The binder, an antibody Fv, covers a β-sheet face of the protein ApaG from Deinococcus radiodurans, where exposed aromatic and aliphatic side chains are bordered by polar and charged loop residues. All structures and binding effects described here are computed and, however plausible, have not been measured.

Target sequence: MTSSPDITVSVQVHHLPAQSTPQRQLFAYFITIENNTDDSWKLLSRHWTITSGDGQQFTVEGEGVVGEQPLLAPGAQYTYNSFVTVDALPGRMEGHYVMGDAWGQTAQVPIPPFRLDIAPESGERLLN

Starting design: VH: QVQLVQSGAEVKKPGSSVKVSCKASGGTSTSYWIHWVRQAPGQGLEYLGYIYIDDGGANYNEKFKGRVTITADKSTSTAYMELSSLRSEDTAVYYCARLEYYNLEFTIRYWGQGTMVTVSS VL: DVVMTQSPLSLPVTLGQPASISCRSSQSLSPLSYLAYLYWFQQRPGQSPRRLIYKVSIRDSGVPDRFSGSGSGTDFTLKISRVEAEDVGVYYCMQDHLLLFTFGQGTKLEIK

A model of the two together, with the target as the first chain:
């Protein structure tokens, strides 16, 4: 059993009320990926499970993120944002990245699960 | 693959209204936005507003609030833009553009051919 | 309200020479300004706008690699490494700020 590399993923989520309706709730999420290893790691693919408030699930898989397969040198960070819609609240997102090193080894890097909800006092999600 | 076909040119008198249509063909999804943009002769592009086809939710450029109404007929995949209290400076080509949401990303991929609206007495 | 300011508004260029167009967004302090996606559009005479660049730097399919986009925050640039005759037209930056679009004034590129 291979140990996971020390690559951390953090997420910030923002509800976009002006662009949402009761039937379609829109969120922006911001991802920061930090390579805490001594090796370079390339983001190869993303793998998401999105759960709507009514229990319906969707999966999204694809190469890279936002049109890129970034190479993270030792100690590097990479930040990107994207958007998600859910038909009912609360929603949830979870998943992983597949990362590859220079020797062709791959690893699944987990993304911490996060809620898609209208949260009136969440300072971490509203500190802008 | 997806095509946006707009209604034909219009000649209007000041103080009247115009309604331009934009029909999407070549797809079955209603999970997209139609944005409306205009261009006066010799001028740049000016944004009017949008509608989400699936639920009819619309939003407008503040400059045009009160004069523009954007609607949709989901069953025919057609969006409409109505501009009221027309003035000569509303003479322009009116474009629709489709904003797609795919793979957790928003992008504009398709534009209509444009509809010339001429306001003259 | 966001204002997009392009410079220059008129750009005469000799064939084969580089061209550079600047676009600046007025809204740089909003926490939501980092959600904005920046586009570059080309409009040839008598045609609808054509997407060249999306997400600041990603070329659309079929766009030659002599076009490149860059920038961050409030300052963005479109570059053409070698201008060709087919590049004549008007270039617009556009900011997609939370699904509300704001266009720059346009830059008319002409061959000297």
């Amino acid at each position: 059993m291979t140990s996971s590399p020390d690559i951390t993923v953090s997420v910030q989520v923002h509800h976009l009320p002006a662009q949402s309706t009761p039937q379609r709730q829109l969120f922006a999420y911001f991802i920061t990926i930090e390579n805490n290893t001594d090796d370079s790691w390339k983001l190869l693919s993303r793998h998401w499970t999105i759960t709507s408030g009514d229990g319906q699930q969707f999966t999204v898989e694809g190469e890279g993120v936002v049109g890129e397969q970034p190479l993270l040198a030792p100690g590097a960070q990479y930040t990107y944002n994207s958007f998600v819609t859910v038909d009912a609240l609360p929603g949830r997102m979870e998943g992983h990245y597949v990362m590859g090193d220079a020797w062709g080894q791959t690893a699944q890097v987990p993304i911490p699960p996060f809620r898609l909800d209208i949260a009136p006092e969440s300072g971490e999600r509203l500190l802008n | 693959q997806v095509q946006l076909v707009q209604s034909g040119a219009e000649v209007k008198k000041p103080g009247s209204s115009v309604k331009v249509s934009c029909k999407a063909s070549g797809g079955t999804s209603t999970s997209y936005w139609i944005h409306w943009v205009r261009q006066a002769p010799g001028q740049g592009l000016e944004y009017l507003g949008y509608i989400y086809i699936d639920d009819g939710g619309a939003n407008y450029n503040e400059k045009f609030k009160g004069r523009v109404t954007i609607t949709a007929d989901k069953s025919t995949s057609t969006a409409y833009m109505e501009l009221s209290s027309l003035r000569s400076e509303d003479t322009a080509v009116y474009y629709c553009a489709r904003l797609e949401y795919y793979n957790l990303e928003f992008t504009i991929r398709y534009w209509g051919q444009g509809t010339m609206v001429t306001v003259s007495s | 309200d966001v204002v997009m300011t392009q410079s220059p508004l008129s750009l005469p260029v000799t064939l084969g020479q580089p061209a550079s167009i600047s676009c600046r967004s007025s809204q740089s302090l909003s926490p939501l300004s980092y959600l904005a996606y920046l586009y570059w559009f080309q409009q040839r005479p008598g045609q609808s706008p054509r997407r060249l660049i999306y997400k600041v730097s990603i070329r659309d399919s079929g766009v030659p690699d002599r076009f490149s986009g860059s920038g961050s925050g409030t300052d963005f640039t479109l570059k053409i490494s070698r201008v060709e005759a087919e590049d004549v037209g008007v270039y617009y930056c556009m900011q997609d700020h939370l699904l509300l679009f704001t266009f720059g004034q346009g830059t008319k590129l002409e061959i000297k």

Residues are numbered sequentially along each chain, not by an antibody convention. At the start, heavy-chain Leu104 of CDR-H3 lies against target Trp48, Ile50, Val60 and Val84. Heavy-chain Tyr101 and Phe106 and light-chain Tyr37 gather around target Phe83, while heavy-chain Asp55 forms a salt bridge with target Arg24.

The first step puts leucine in place of heavy-chain Tyr101 and methionine in place of heavy-chain Phe106, and predicted binding is improved. The leucine still meets target Phe83 and Val84 but cannot make tyrosine's hydrogen bond to the Phe83 backbone. The methionine keeps target Phe83 and loses Leu26. These losses do not explain the gain, but the variant becomes the working design.

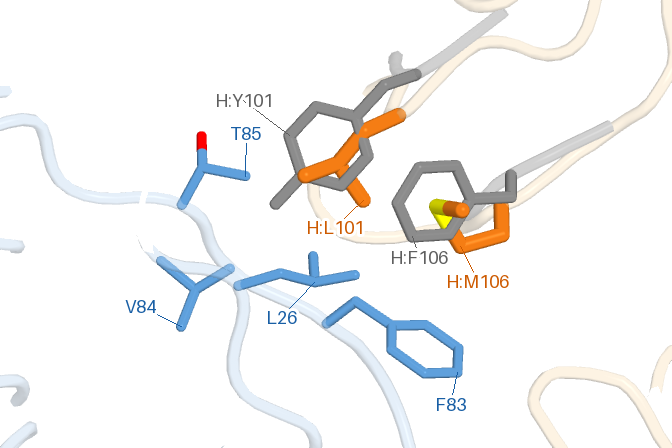
Leucine in place of heavy-chain Tyr101 and methionine in place of heavy-chain Phe106 near target Leu26, Phe83 and Val84, with old side chains gray, new ones orange and target residues blue. Throughout, dashed lines are the polar contacts of just the one model drawn; the text counts only contacts that most of the models share.

With tryptophan in place of heavy-chain Leu104 and glutamine in place of light-chain Leu98, predicted affinity falls steeply. In the working design, Leu104 rests on target Trp48, Val60 and Val84, its backbone hydrogen-bonded to target Ser82 and Phe83, and Leu98 of CDR-L3 contacts target Gln19. The variant cannot be placed reliably on the target. Tryptophan may be too bulky here, though either substitution could be responsible.

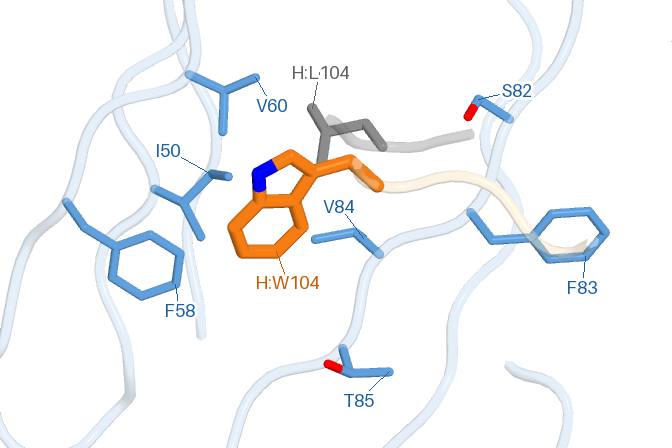
Tryptophan in place of heavy-chain Leu104, with target Ile50, Phe58, Val60 and Val84.

Methionine in place of light-chain Leu99 leaves predicted binding essentially unchanged. Both side chains lie against target Gln19, suggesting that either nonpolar group serves. Elsewhere, heavy-chain Ser31 and Asp54 gain polar contacts with target Arg24, while heavy-chain Asp55 releases target Thr21. The leucine is retained.

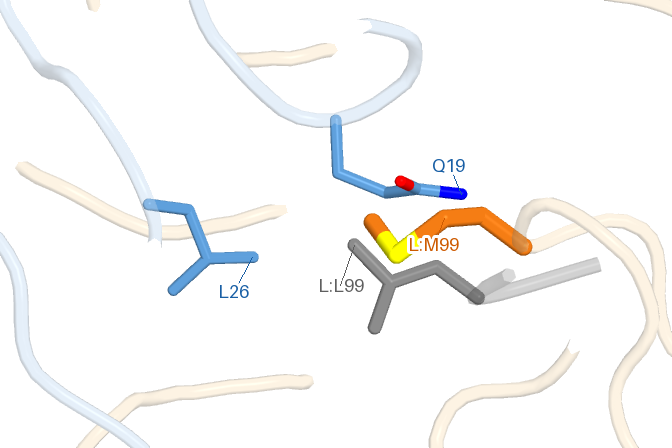
Methionine in place of light-chain Leu99, beside target Gln19 and Leu26.

Glutamate in place of heavy-chain Leu104, together with valine in place of light-chain Leu98, scores far below the working design. No dependable binding geometry emerges. A likely cause is the cost of burying a carboxylate on the hydrophobic patch around target Trp48 and Val60, although this step does not separate the two substitutions.

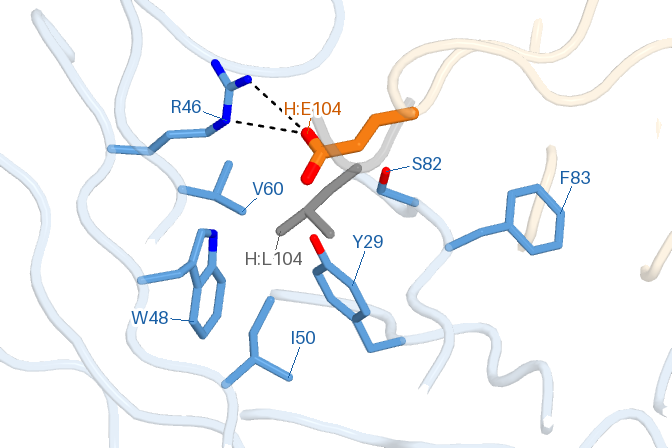
Glutamate in place of heavy-chain Leu104, with target Arg46, Trp48, Ile50 and Val60.

Threonine in place of heavy-chain Tyr50 is predicted to be damaging. This CDR-H2 tyrosine only grazes target Ala18 and Gln19, and the variant's placement is uncertain, so direct contacts explain little. The ring may instead support neighboring binder loops.

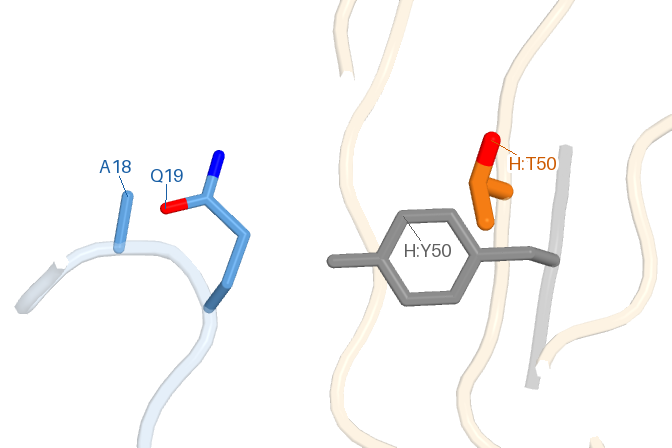
Threonine in place of heavy-chain Tyr50, near target Ala18 and Gln19.

The next step puts tryptophan in place of heavy-chain Met106 and tyrosine in place of light-chain Leu99, and predicted binding is greatly reduced. The old residues touch target Phe83 and Gln19, respectively, whereas the new ones cannot be positioned with confidence. Both are larger, so crowding at either site is plausible.

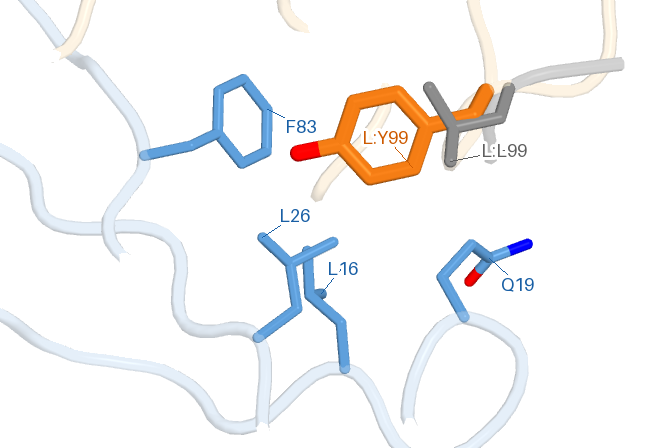
Tyrosine in place of light-chain Leu99, with target Leu16, Gln19, Leu26 and Phe83.

With phenylalanine in place of heavy-chain Met106, predicted affinity rises. The restored ring reaches target Leu26 as well as Phe83, apparently covering this nonpolar surface better than methionine. Light-chain Leu35 also gains target Leu16, while light-chain Leu32 leaves target His14. The new working design differs from the start only by heavy-chain Leu101, which points to that leucine as the source of the first step's gain.

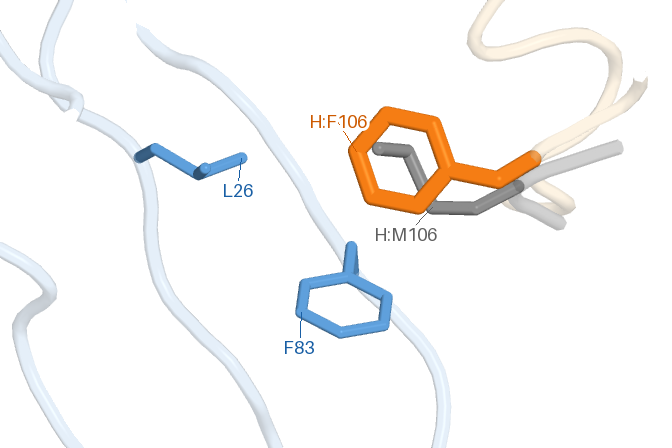
Phenylalanine in place of heavy-chain Met106, beside target Leu26 and Phe83.

Arginine in place of heavy-chain Tyr102 and valine in place of light-chain Leu98 are predicted to be tolerated, with no clear gain. Neither residue at heavy-chain position 102 engages the target consistently. The valine reproduces leucine's contacts with target Leu16 and Gln19, including a hydrogen bond from its backbone. The pair is not carried forward.

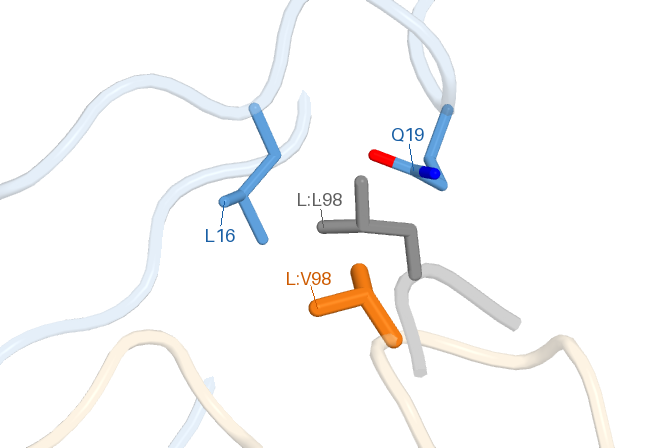
Valine in place of light-chain Leu98, beside target Leu16 and Gln19.

Aspartate in place of heavy-chain Leu101, combined with arginine in place of heavy-chain Tyr102, scores slightly above the working design. The aspartate trades nonpolar contact with target Phe83 and Val84 for a hydrogen bond to Thr85. The arginine now lies along target Phe58, hydrogen-bonds to Thr85 and forms a salt bridge with Asp87. Since it has no steady partner in the preceding step, its engagement may depend on the neighboring aspartate. Both are kept.

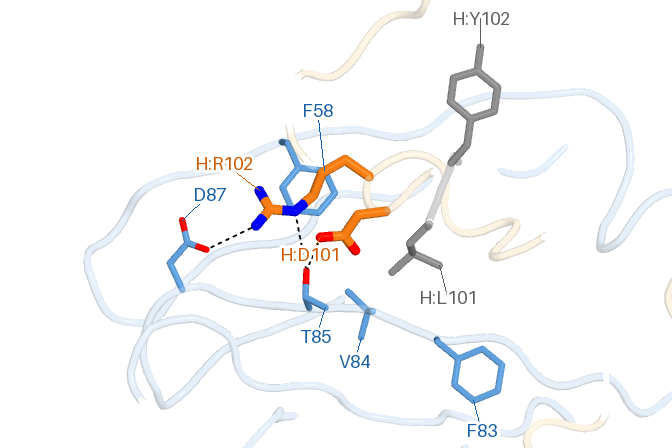
Aspartate in place of heavy-chain Leu101 and arginine in place of heavy-chain Tyr102, with target Phe58, Thr85 and Asp87.

When valine in place of light-chain Leu98 is tested alone, predicted binding is improved. The valine keeps target Gln19 and adds Phe83. In CDR-L1, light-chain Tyr34 takes over target Phe30 from light-chain Pro31, and its backbone hydrogen-bonds to target Asn81. The shorter side chain may let the light chain settle more favorably in this background, and it joins the working design.

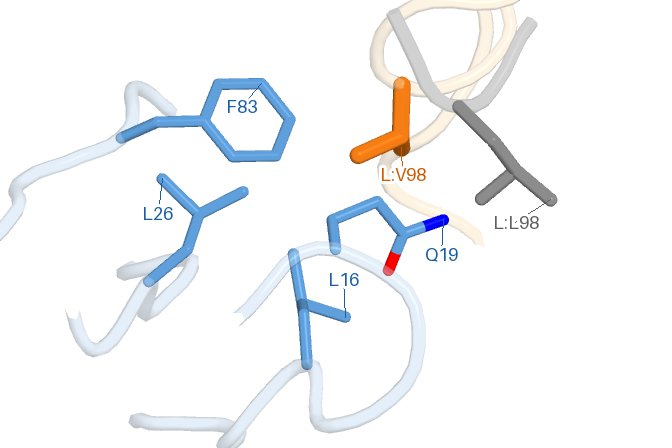
Valine in place of light-chain Leu98, with target Leu16, Gln19, Leu26 and Phe83.

A broader step puts arginine in place of heavy-chain Ser31, aspartate in place of heavy-chain Glu100, and leucine in place of both light-chain Pro31 and Tyr34. Predicted affinity rises. The arginine, in CDR-H1, adds a salt bridge to target Asp87 where serine has no lasting contact. Light-chain Leu34 preserves the contact with target Phe30 and the backbone hydrogen bond to Asn81, and the other two positions have no steady target partner before or after. The salt bridge is a reasonable explanation, but no substitution is isolated. All four are carried forward.

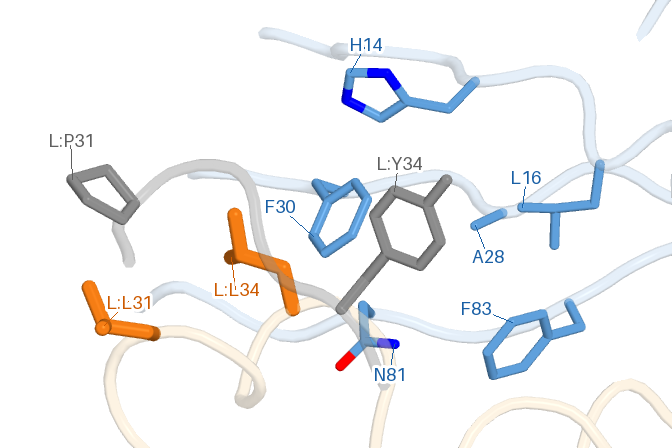
Leucine in place of light-chain Tyr34 and Pro31, near target His14, Phe30 and Asn81.

With aspartate in place of light-chain Tyr37, predicted binding is about unchanged. The ring's contact with target Phe83 disappears, and aspartate supplies no replacement. New contacts elsewhere, including heavy-chain Trp33 with target Arg24, may compensate. The working design keeps tyrosine.

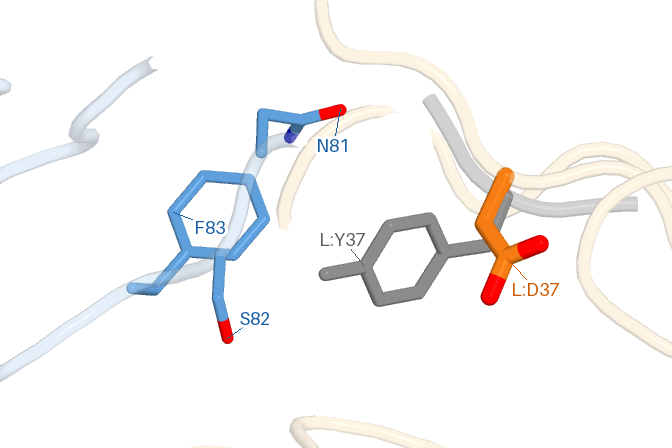
Aspartate in place of light-chain Tyr37, near target Asn81, Ser82 and Phe83.

Tyrosine in place of both heavy-chain Asp101 and Arg102, aspartate in place of light-chain Tyr37 and leucine in place of light-chain His97 together score far below the working design. Heavy-chain Tyr101 regains the hydrogen bond to the target Phe83 backbone but gives up Thr85, and heavy-chain Tyr102 holds neither target Phe58 nor Asp87. Heavy-chain Arg31 loses its salt bridge too. Light-chain position 37 again loses target Phe83, while light-chain position 97 has no steady contact either way. Disengagement from target Thr85 and Asp87 probably matters, though the four effects cannot be separated.

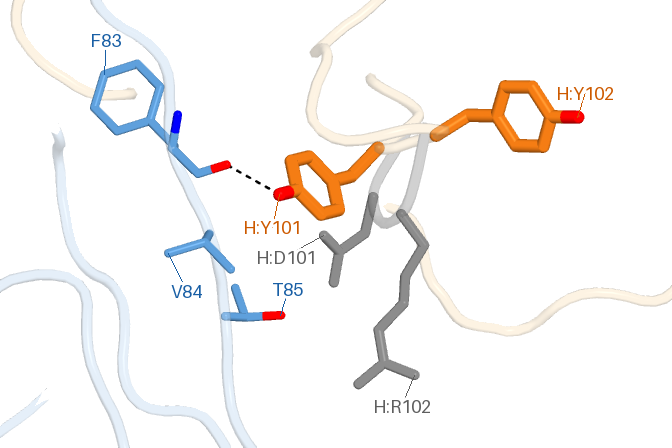
Tyrosine in place of heavy-chain Asp101 and Arg102 near target Phe83, Val84 and Thr85, with the old binder superposed on the new pose.

Methionine in place of light-chain Lys55 reduces predicted binding. Either residue at this CDR-L2 position touches target Val66, so the local contact does not explain the drop. Light-chain Leu35 and Leu99 lose target Phe30 and Gln19, respectively, suggesting a shift of the light chain that new hydrogen bonds elsewhere do not offset. Lysine stays.

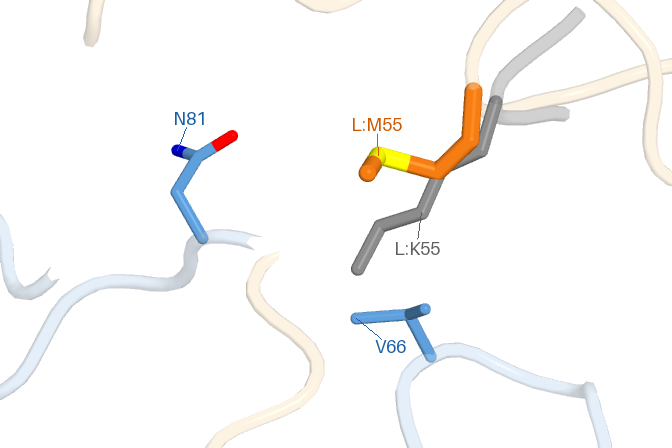
Methionine in place of light-chain Lys55, near target Val66 and Asn81.

The best design overall carries heavy-chain Arg31, Asp100, Asp101 and Arg102 with light-chain Leu31, Leu34 and Val98. Its predicted binding is greatly improved over the start, and its interface is modelled with confidence.

Final design: VH: QVQLVQSGAEVKKPGSSVKVSCKASGGTSTRYWIHWVRQAPGQGLEYLGYIYIDDGGANYNEKFKGRVTITADKSTSTAYMELSSLRSEDTAVYYCARLDDRNLEFTIRYWGQGTMVTVSS VL: DVVMTQSPLSLPVTLGQPASISCRSSQSLSLLSLLAYLYWFQQRPGQSPRRLIYKVSIRDSGVPDRFSGSGSGTDFTLKISRVEAEDVGVYYCMQDHVLLFTFGQGTKLEIK

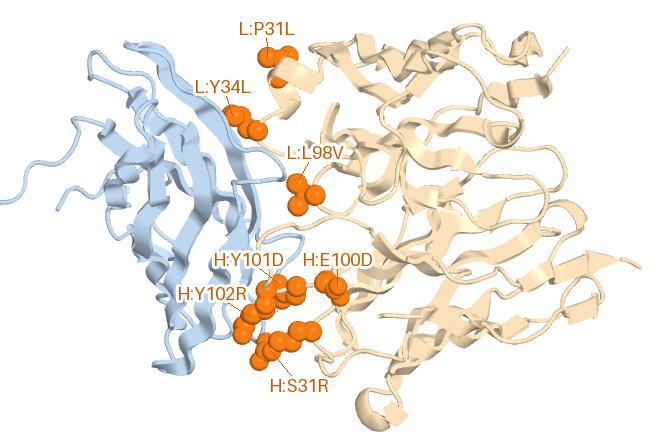
The whole final complex, with the target pale blue, the binder pale orange and side chains that differ from the start as orange spheres.

Against this target, the predictions favor a nonpolar center with complementary polar edges. The center takes leucine at heavy-chain position 104 against target Trp48, Val60 and Val84, and phenylalanine at heavy-chain position 106 across target Leu26 and Phe83. Aliphatic residues extend it, with light-chain Val98 at target Gln19 and Phe83, and light-chain Leu34 and Leu35 on target Phe30. At the edges, the favored combination has heavy-chain Asp101 hydrogen-bonded to target Thr85, heavy-chain Arg31 and Arg102 paired with target Asp87, and heavy-chain Asp55 paired with target Arg24.

The predictions also favor keeping heavy-chain Tyr50 and light-chain Lys55, whereas light-chain positions 99 and 37 tolerate methionine and aspartate, respectively. On the evidence of combined substitutions only, they argue against a bulky or charged residue at heavy-chain position 104, against enlarging heavy-chain position 106 and light-chain position 99 together, and against returning heavy-chain positions 101 and 102 to tyrosine.